The target is the regulatory protein MarR from Saccharophagus degradans, a member of a family of bacterial transcription regulators. The binder is a 64-residue minibinder built from helices.

Target sequence: MDDKKIGLLQRAVVNFMICHDLLTPQIDKQLRPLGLNLTQMSLLNHFSHAPQQRHTISQLVKVMGINQPGITKAVNALEKLACLQKQNDKDDARIKWLQITPYGLEKLNEARQTTGPLVFSAFGSVADQDLQSFCDGLEQMKVFLDRNRG

Starting design: KLLEKLEEAASKHSGAAAQEVKFIIRSLKEKAKDDEEAEEKLKKRLGEEYIEELKRYFERLEEQ

Here is the predicted structure of the unmutated complex.
Amino acid sequence: MDDKKIGLLQRAVVNFMICHDLLTPQIDKQLRPLGLNLTQMSLLNHFSHAPQQRHTISQLVKVMGINQPGITKAVNALEKLACLQKQNDKDDARIKWLQITPYGLEKLNEARQTTGPLVFSAFGSVADQDLQSFCDGLEQMKVFLDRNRG
Amino acid sequence: KLLEKLEEAASKHSGAAAQEVKFIIRSLKEKAKDDEEAEEKLKKRLGEEYIEELKRYFERLEEQ
Repeated sequence: MDDKKIGLLQRAVVNFMICHDLLTPQIDKQLRPLGLNLTQMSLLNHFSHAPQQRHTISQLVKVMGINQPGITKAVNALEKLACLQKQNDKDDARIKWLQITPYGLEKLNEARQTTGPLVFSAFGSVADQDLQSFCDGLEQMKVFLDRNRG
Repeated sequence: KLLEKLEEAASKHSGAAAQEVKFIIRSLKEKAKDDEEAEEKLKKRLGEEYIEELKRYFERLEEQ
């Protein structure tokens, strides 16, 4: 790998980190008046794909890329907000099932409407002729990272 | 000189980008025979214009 390619990769990594460092605090700031943070919104979004399905904390830890203390804290906060409900497993009291409530779905929709303009403006700043290549590059990286989850 | 200015600007922050820039600079300094070689390699890889933009980015973060 020559210096030109190494330099391009290094610029890509740094720019990715800058975008993350700039975007996440602004999203969190927009979510604060709704009583949410980014982790809580991400959890609600995960549940929204199949709202009738129940999940355990262990299952969420496996798929969310967030450690168990972080998931537990977010789940407890969302239950207090009535966005998630807990049910004990009828055969094993150590198992807690979680499900998104109708209010949780409504709250998630409100969060999407609030943060959507910022996210779309940031990504939409990419020139039209570059959008397809940008999307393709991100997808390639996503596939690699998903296949190579340590 | 340019490497030193960027390192100084990044050193005041702990975000992911600052950590990555500091790592890049440290790696170059460890492999180079002297600071002049490290700076030349940094310029060759990132470009002077991009290095200045990074320095300005970190300097703007200081105002917060």

The design lies against target helices, between Asp3 and Leu22. Binder helix 2 runs past the middle and far end of this stretch: Ala16 and Ala17 meet the target's Met17 and Asp21, Glu20 and Val21 meet Val14, and Ile24 meets Gln10. Helix 3 brings Lys41, Lys44 and Arg45 to the target's Asp3. Helix 4 adds Tyr50 at Arg11 and Asn15, Leu54 at Val14, and Tyr57 at Ile18 and Leu22.

Nothing here was measured: the structures are predicted, and each swap's effect comes from comparing how a structure prediction model scores the interfaces. A variant becomes the new baseline only when it is predicted to improve on the old one.

## Variant 1: Ala16 and Ile24

Problem: On helix 2, what happens with Ala16Leu, a larger nonpolar side chain, and Ile24Asp, a charged one?

Solution: A predicted loss, so the baseline stays. Leu16 keeps Ala16's contacts with the target's Met17 and Asp21 and adds His20. Asp24 nearly loses touch with Gln10, where Ile24 had rested. Lys41 also loses its salt bridge with Asp3. Trading a greasy side chain for a charged one may be the costlier half, but the pair can't show it.

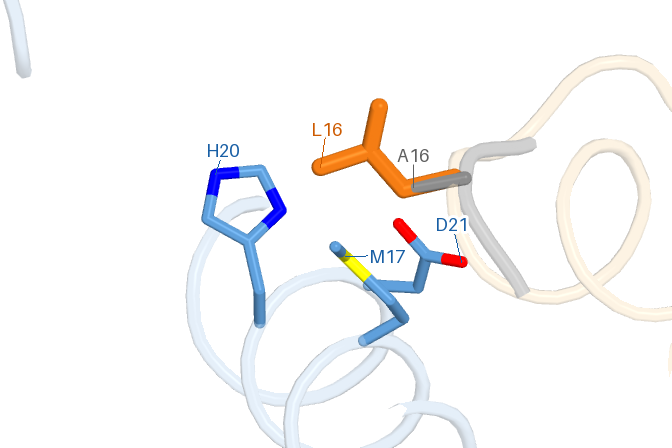
Ala16Leu on the binder, old side chain in gray and new one in orange, with the target's Met17, His20 and Asp21 in blue. Each close-up shows one of several predicted models, with close polar atoms joined by dashes; some don't hold up in repeat predictions, and the text doesn't count them.

## Variant 2: Tyr50 and Tyr57

Problem: Can helix 4 take Tyr50Arg, which brings a positive charge, and Tyr57Phe, which only removes a hydroxyl?

Solution: This is a large predicted loss, and the swaps are dropped. Tyr50 had packed against the target's Arg11 and Asn15, with a hydrogen bond to Asn15; Tyr57 had covered Ile18 and Leu22. The variant's placement on the target is too uncertain to read new contacts. Arg50 would probably sit poorly near Arg11, since like charges repel.

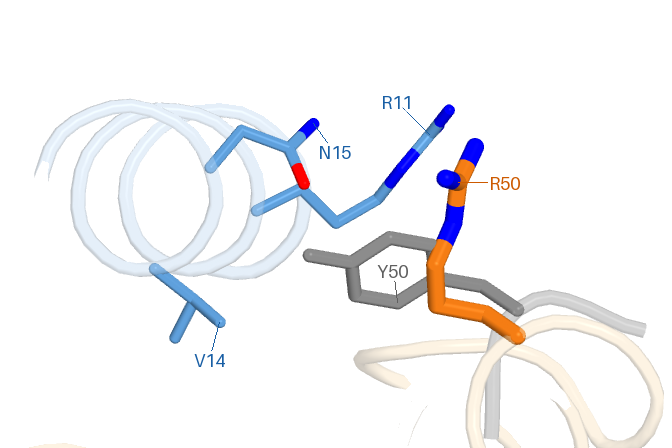
Tyr50Arg on the binder, near the target's Arg11, Val14 and Asn15.

## Variant 3: Val21 and Tyr50

Problem: What if helix 2 takes a long charged side chain, Val21Lys, while helix 4 takes a tiny polar one, Tyr50Ser?

Solution: Again the predicted loss is large, and the baseline is unchanged. Val21 had sat on the target's Val14, and Tyr50 on Arg11 and Asn15. No trustworthy arrangement emerges for the variant. Serine is probably too small to replace the tyrosine ring, though Val21Lys may share the blame.

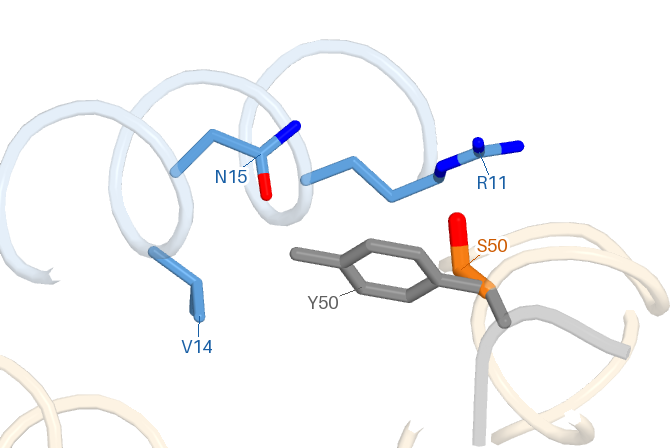
Tyr50Ser on the binder, laid onto the earlier design's pose, near the target's Arg11, Val14 and Asn15.

## Variant 4: Lys44 and Leu46

Problem: Helix 3 receives Lys44His and Leu46Trp. How does a smaller basic residue fare beside a large aromatic one?

Solution: No clear change is predicted, so neither swap is kept. His44 still touches the target's Asp3 but gives up Lys44's salt bridge. Trp46 gains what Leu46 lacked: firm contact with Gly7, Gln10 and Arg11, plus hydrogen bonds to Gln10 and the backbone of Arg11. The new contacts may offset the lost charge pairing.

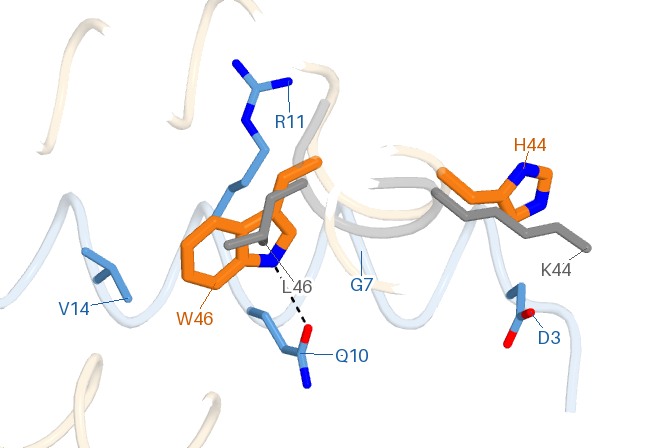
Leu46Trp and Lys44His on the binder, near the target's Asp3, Gly7, Gln10, Arg11 and Val14.

## Variant 5: Ala17 and Lys41

Problem: Ala17Gly strips a side chain from helix 2, and Lys41Ile removes a charge from helix 3. Can the interface spare both?

Solution: A predicted gain, and both swaps join the baseline. Yet the contacts shrink: Gly17 keeps its backbone hydrogen bond to the target's Asp21 but leaves Met17 and Ile18, while Ile41 gives up the salt bridge with Asp3 and touches nothing steadily. The contacts therefore don't explain the gain, and the two swaps can't be separated.

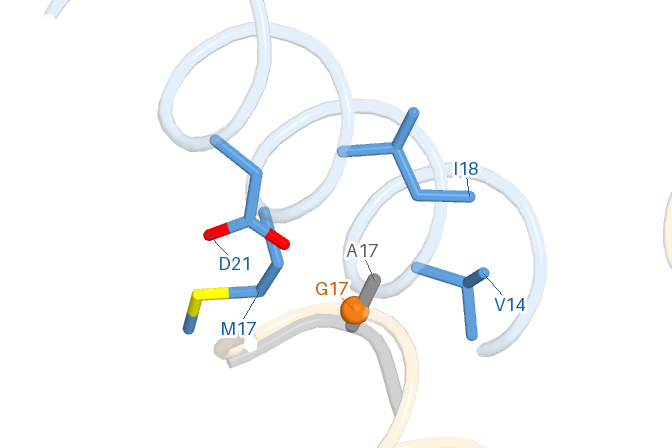
Ala17Gly on the binder, near the target's Val14, Met17, Ile18 and Asp21.

## Variant 6: Gly15 and Tyr50

Problem: Does Gly15Gln, in the loop before helix 2, combine well with Tyr50Thr on helix 4?

Solution: The result is a large predicted loss; the baseline holds. Gly15 had only grazed the target's Asp21, whereas Tyr50 had packed on Arg11 and Asn15 and hydrogen-bonded to Asn15. The variant's pose is unreliable. Threonine, like serine, lacks the ring's broad surface, a likely but unisolated cause.

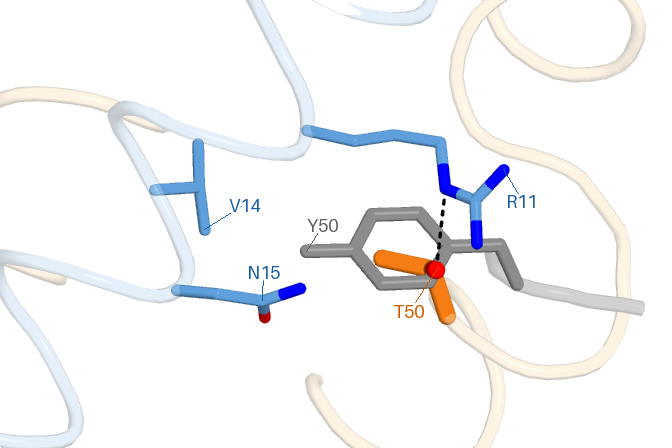
Tyr50Thr on the binder, near the target's Arg11, Val14 and Asn15.

## Variant 7: Gly15 and Ala16

Problem: Where the loop meets helix 2, what do Gly15Thr and Ala16His do together?

Solution: Predicted binding hardly moves, and the baseline remains. Thr15 now rests on the target's Asp21, which Gly15 only grazed. His16 matches Ala16, touching Met17 and keeping the backbone hydrogen bond to Asp21. The extra contact brings no visible benefit.

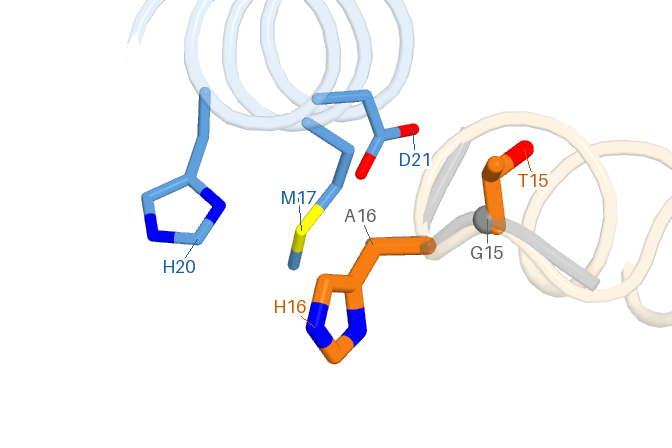
Ala16His and Gly15Thr on the binder, near the target's Met17, His20 and Asp21.

## Variant 8: Ala16 and Lys22

Problem: Ala16His returns, now with Lys22Leu, also on helix 2. Does the new partner matter?

Solution: No clear change is predicted, and neither swap carries forward. His16 keeps Ala16's contact with the target's Met17 and the backbone hydrogen bond to Asp21, and its side chain adds another to Asp21. Residue 22 has no steady target contact before or after. One more polar contact at this position seems to be worth little.

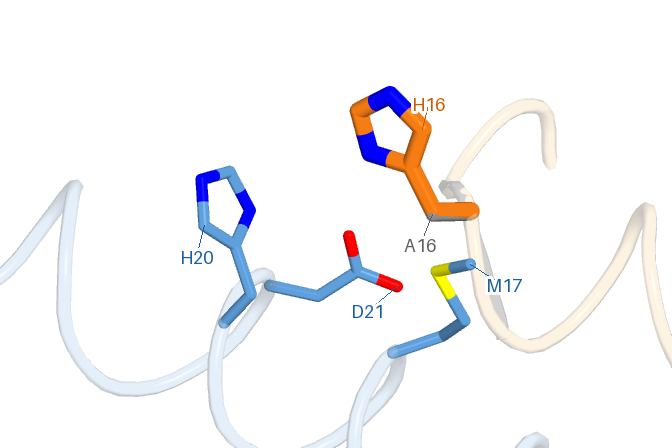
Ala16His on the binder, near the target's Met17, His20 and Asp21.

## Variant 9: Ser27 and Glu49

Problem: What follows from two mild polar swaps, Ser27Asn on helix 2 and Glu49Asp on helix 4?

Solution: Essentially nothing, by prediction, and the baseline stands. Neither position steadily touches the target, before or after. Both swaps also preserve the general character of the side chain, which fits the flat result.

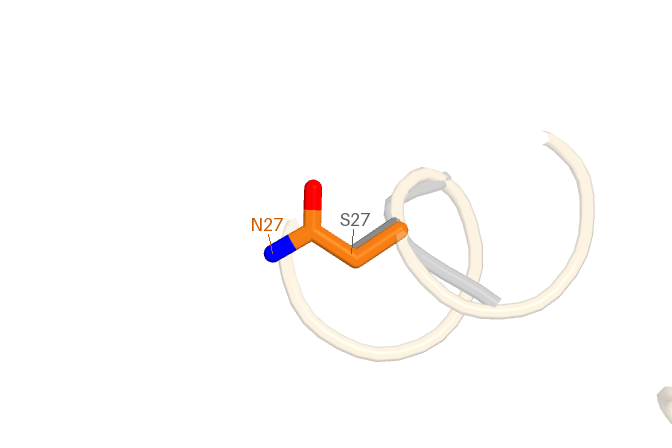
Ser27Asn on the binder, with no target residue close enough to be drawn.

## Variant 10: Ile24 and Tyr50

Problem: Ile24Met keeps helix 2 nonpolar, while Tyr50Asn puts a small polar group on helix 4. Does the interface tolerate the pair?

Solution: It does not, with a large predicted loss, so the baseline stays. Met24 holds Ile24's contact with the target's Gln10. Asn50 only grazes Arg11 and loses both the packing on Asn15 and the hydrogen bond to it. The contacts point to the missing tyrosine as the likelier cause.

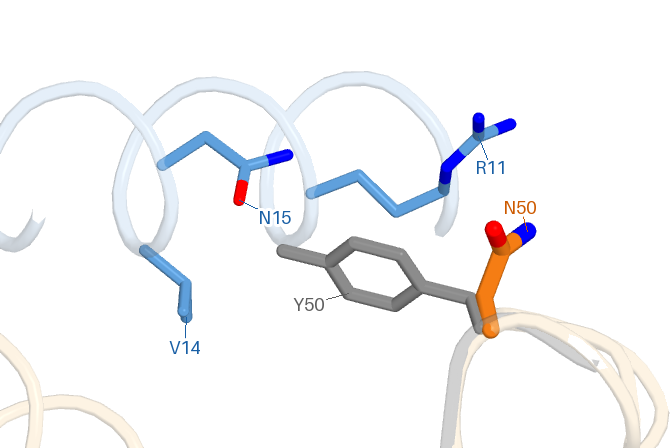
Tyr50Asn on the binder, near the target's Arg11, Val14 and Asn15.

## Variant 11: Glu20 and Ser27

Problem: On helix 2, Glu20Ala removes a charge and Ser27Asp adds one. Where does that leave the design?

Solution: With a predicted gain, and both swaps enter the baseline. Glu20 had lain against the target's Val13 and Val14; Ala20 keeps only Val14. Residue 27 touches nothing steadily either way. A small nonpolar side chain probably suits the valines better than a charged one, though Ser27Asp may contribute.

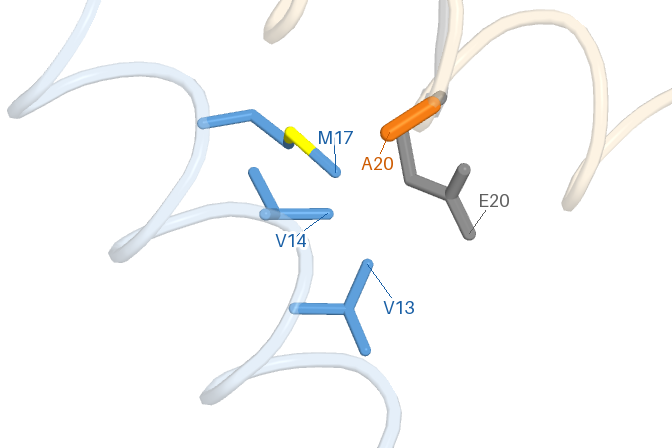
Glu20Ala on the binder, near the target's Val13, Val14 and Met17.

## Variant 12: Leu46 and Tyr50

Problem: Tyr50Trp keeps an aromatic ring on helix 4, and Leu46Ile reshapes a nonpolar side chain on helix 3. Is a ring enough?

Solution: Apparently not: a predicted loss, and the baseline is kept. Trp50 holds the target's Arg11 and reaches Val14, but loses Asn15 and its hydrogen bond. Ile46 packs on Gly7 and Arg11, which Leu46 barely met. Losing the polar contact with Asn15 may outweigh the additions.

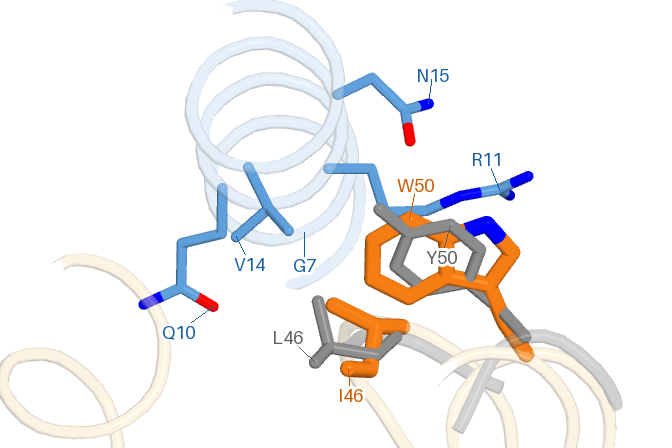
Tyr50Trp and Leu46Ile on the binder, near the target's Gly7, Gln10, Arg11, Val14 and Asn15.

## Variant 13: Arg45 and Leu54

Problem: Can Arg45Val on helix 3 and Leu54Ile on helix 4 serve with nonpolar side chains alone?

Solution: The predicted loss is large, and both swaps are left behind. Val45 keeps the target's Ile6 and Gly7 but drops Asp3, along with Arg45's salt bridge. Ile54 only brushes Val14, where Leu54 had packed. The missing positive charge is a plausible cause, with Leu54Ile a possible accomplice.

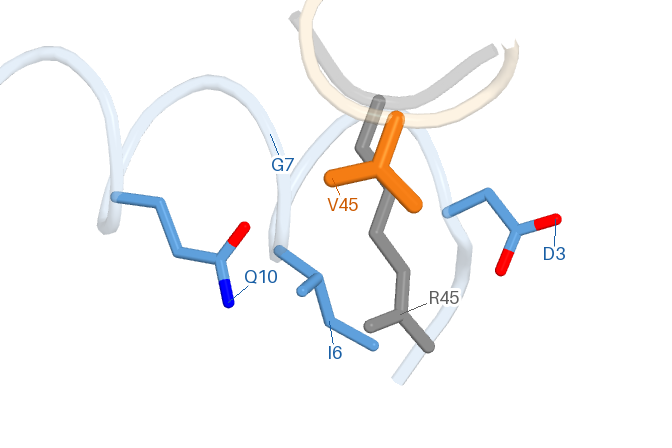
Arg45Val on the binder, near the target's Asp3, Ile6, Gly7 and Gln10.

## Variant 14: Ala16 and Ile24

Problem: Ala16Ile and Ile24Met both keep helix 2 nonpolar. Does the added bulk help?

Solution: A predicted loss follows, leaving the baseline in place. Ile16 keeps the contacts with the target's Met17 and Asp21 and adds His20; Met24 stays on Gln10. Elsewhere, Ala20 loses its hold on Val14. That may reflect a small shift in the helix, but the contacts give no firm explanation.

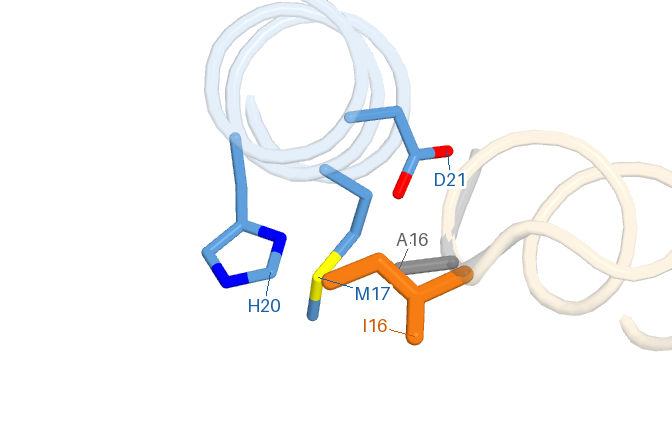
Ala16Ile on the binder, near the target's Met17, His20 and Asp21.

## Variant 15: Ile24 and Arg45

Problem: Arg45Glu reverses a charge on helix 3, while Ile24Val trims helix 2. How much does the charge matter?

Solution: The pair brings a large predicted loss, and the baseline survives. Glu45 swaps a salt bridge with the target's Asp3 for a like charge nearby, and it keeps Ile6 but not Gly7. Val24 still packs on Gln10. Repulsion between the two acids is the likely main problem.

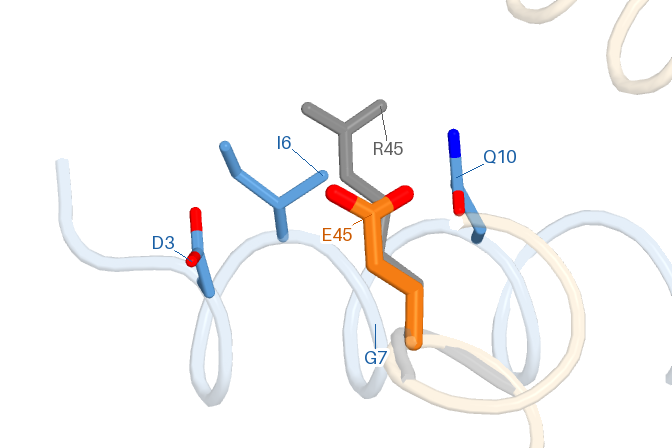
Arg45Glu on the binder, near the target's Asp3, Ile6, Gly7 and Gln10.

## Variant 16: Ile24 and Tyr57

Problem: Ile24Gln offers helix 2 a polar side chain, and Tyr57Arg gives helix 4 a charged one. Can polar groups take over here?

Solution: A predicted loss says no for the pair, and the baseline stays. Gln24 keeps contact with the target's Gln10 and gains a hydrogen bond to its backbone. Arg57 keeps Ile18 but loses Leu22. A charged group probably suits that nonpolar patch less well than tyrosine.

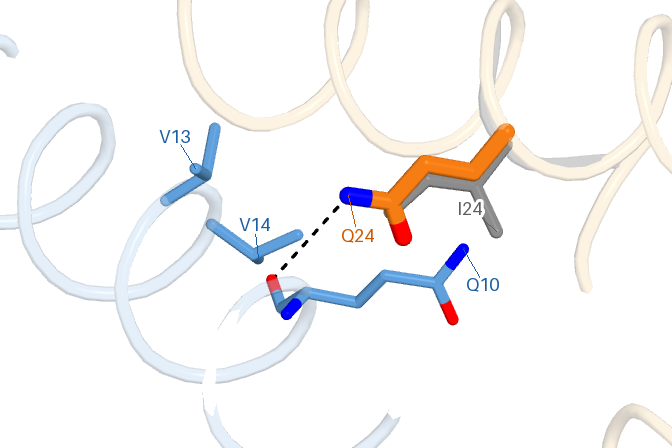
Ile24Gln on the binder, near the target's Gln10, Val13 and Val14.

## Variant 17: Gly15 and Ala16

Problem: What do Gly15Asn in the loop and a bulky aromatic, Ala16Tyr, at the start of helix 2 bring?

Solution: No clear change is predicted, so the baseline is not replaced. Asn15 settles on the target's Asp21. Tyr16 keeps Ala16's contacts with Met17 and Asp21 and adds His20. As with the histidine variants, more contact here doesn't register as stronger predicted binding.

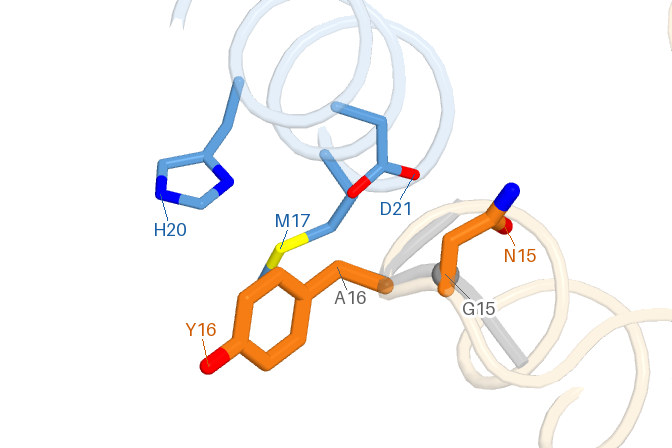
Ala16Tyr and Gly15Asn on the binder, near the target's Met17, His20 and Asp21.

## The best design and what this target wants

The best design by prediction is the starting one plus Ala17Gly, Lys41Ile, Glu20Ala and Ser27Asp.

Final design: KLLEKLEEAASKHSGAGAQAVKFIIRDLKEKAKDDEEAEEILKKRLGEEYIEELKRYFERLEEQ

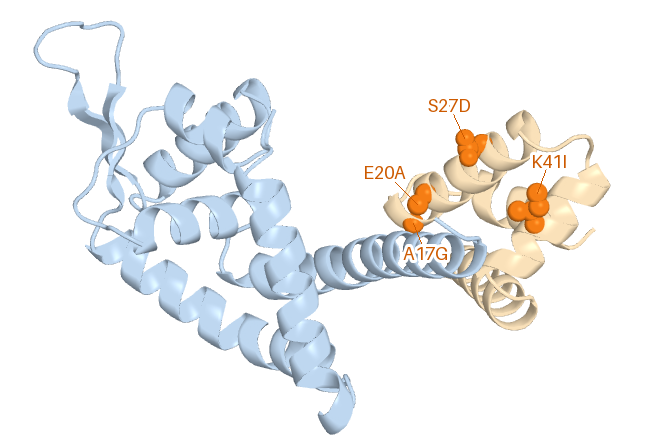
The whole complex, with the target in pale blue, the binder in pale orange, and the side chains that differ from the start as orange spheres.

The predictions favor tyrosine at binder position 50, where it meets the target's Arg11 and Asn15. Every replacement lost the hydrogen bond or a reliable pose, and every one came with a loss, though always alongside another swap. Position 45 favors arginine, which pairs with the target's Asp3 and covers Ile6 and Gly7; avoid a negative charge there. The other basic residues near Asp3 look less critical, since variants without the salt bridge at 41 or 44 did not lose.

Along the target's Val14, small or nonpolar side chains at positions 20, 21 and 54 are the safer choice. Tyrosine at 57 suits Ile18 and Leu22, and isoleucine at 24 is worth keeping, though neither was tested alone. Position 16 accepts histidine or tyrosine without benefit, while leucine and isoleucine appeared only in losing pairs. Extra contacts alone are a poor guide: several variants gained them without any predicted improvement.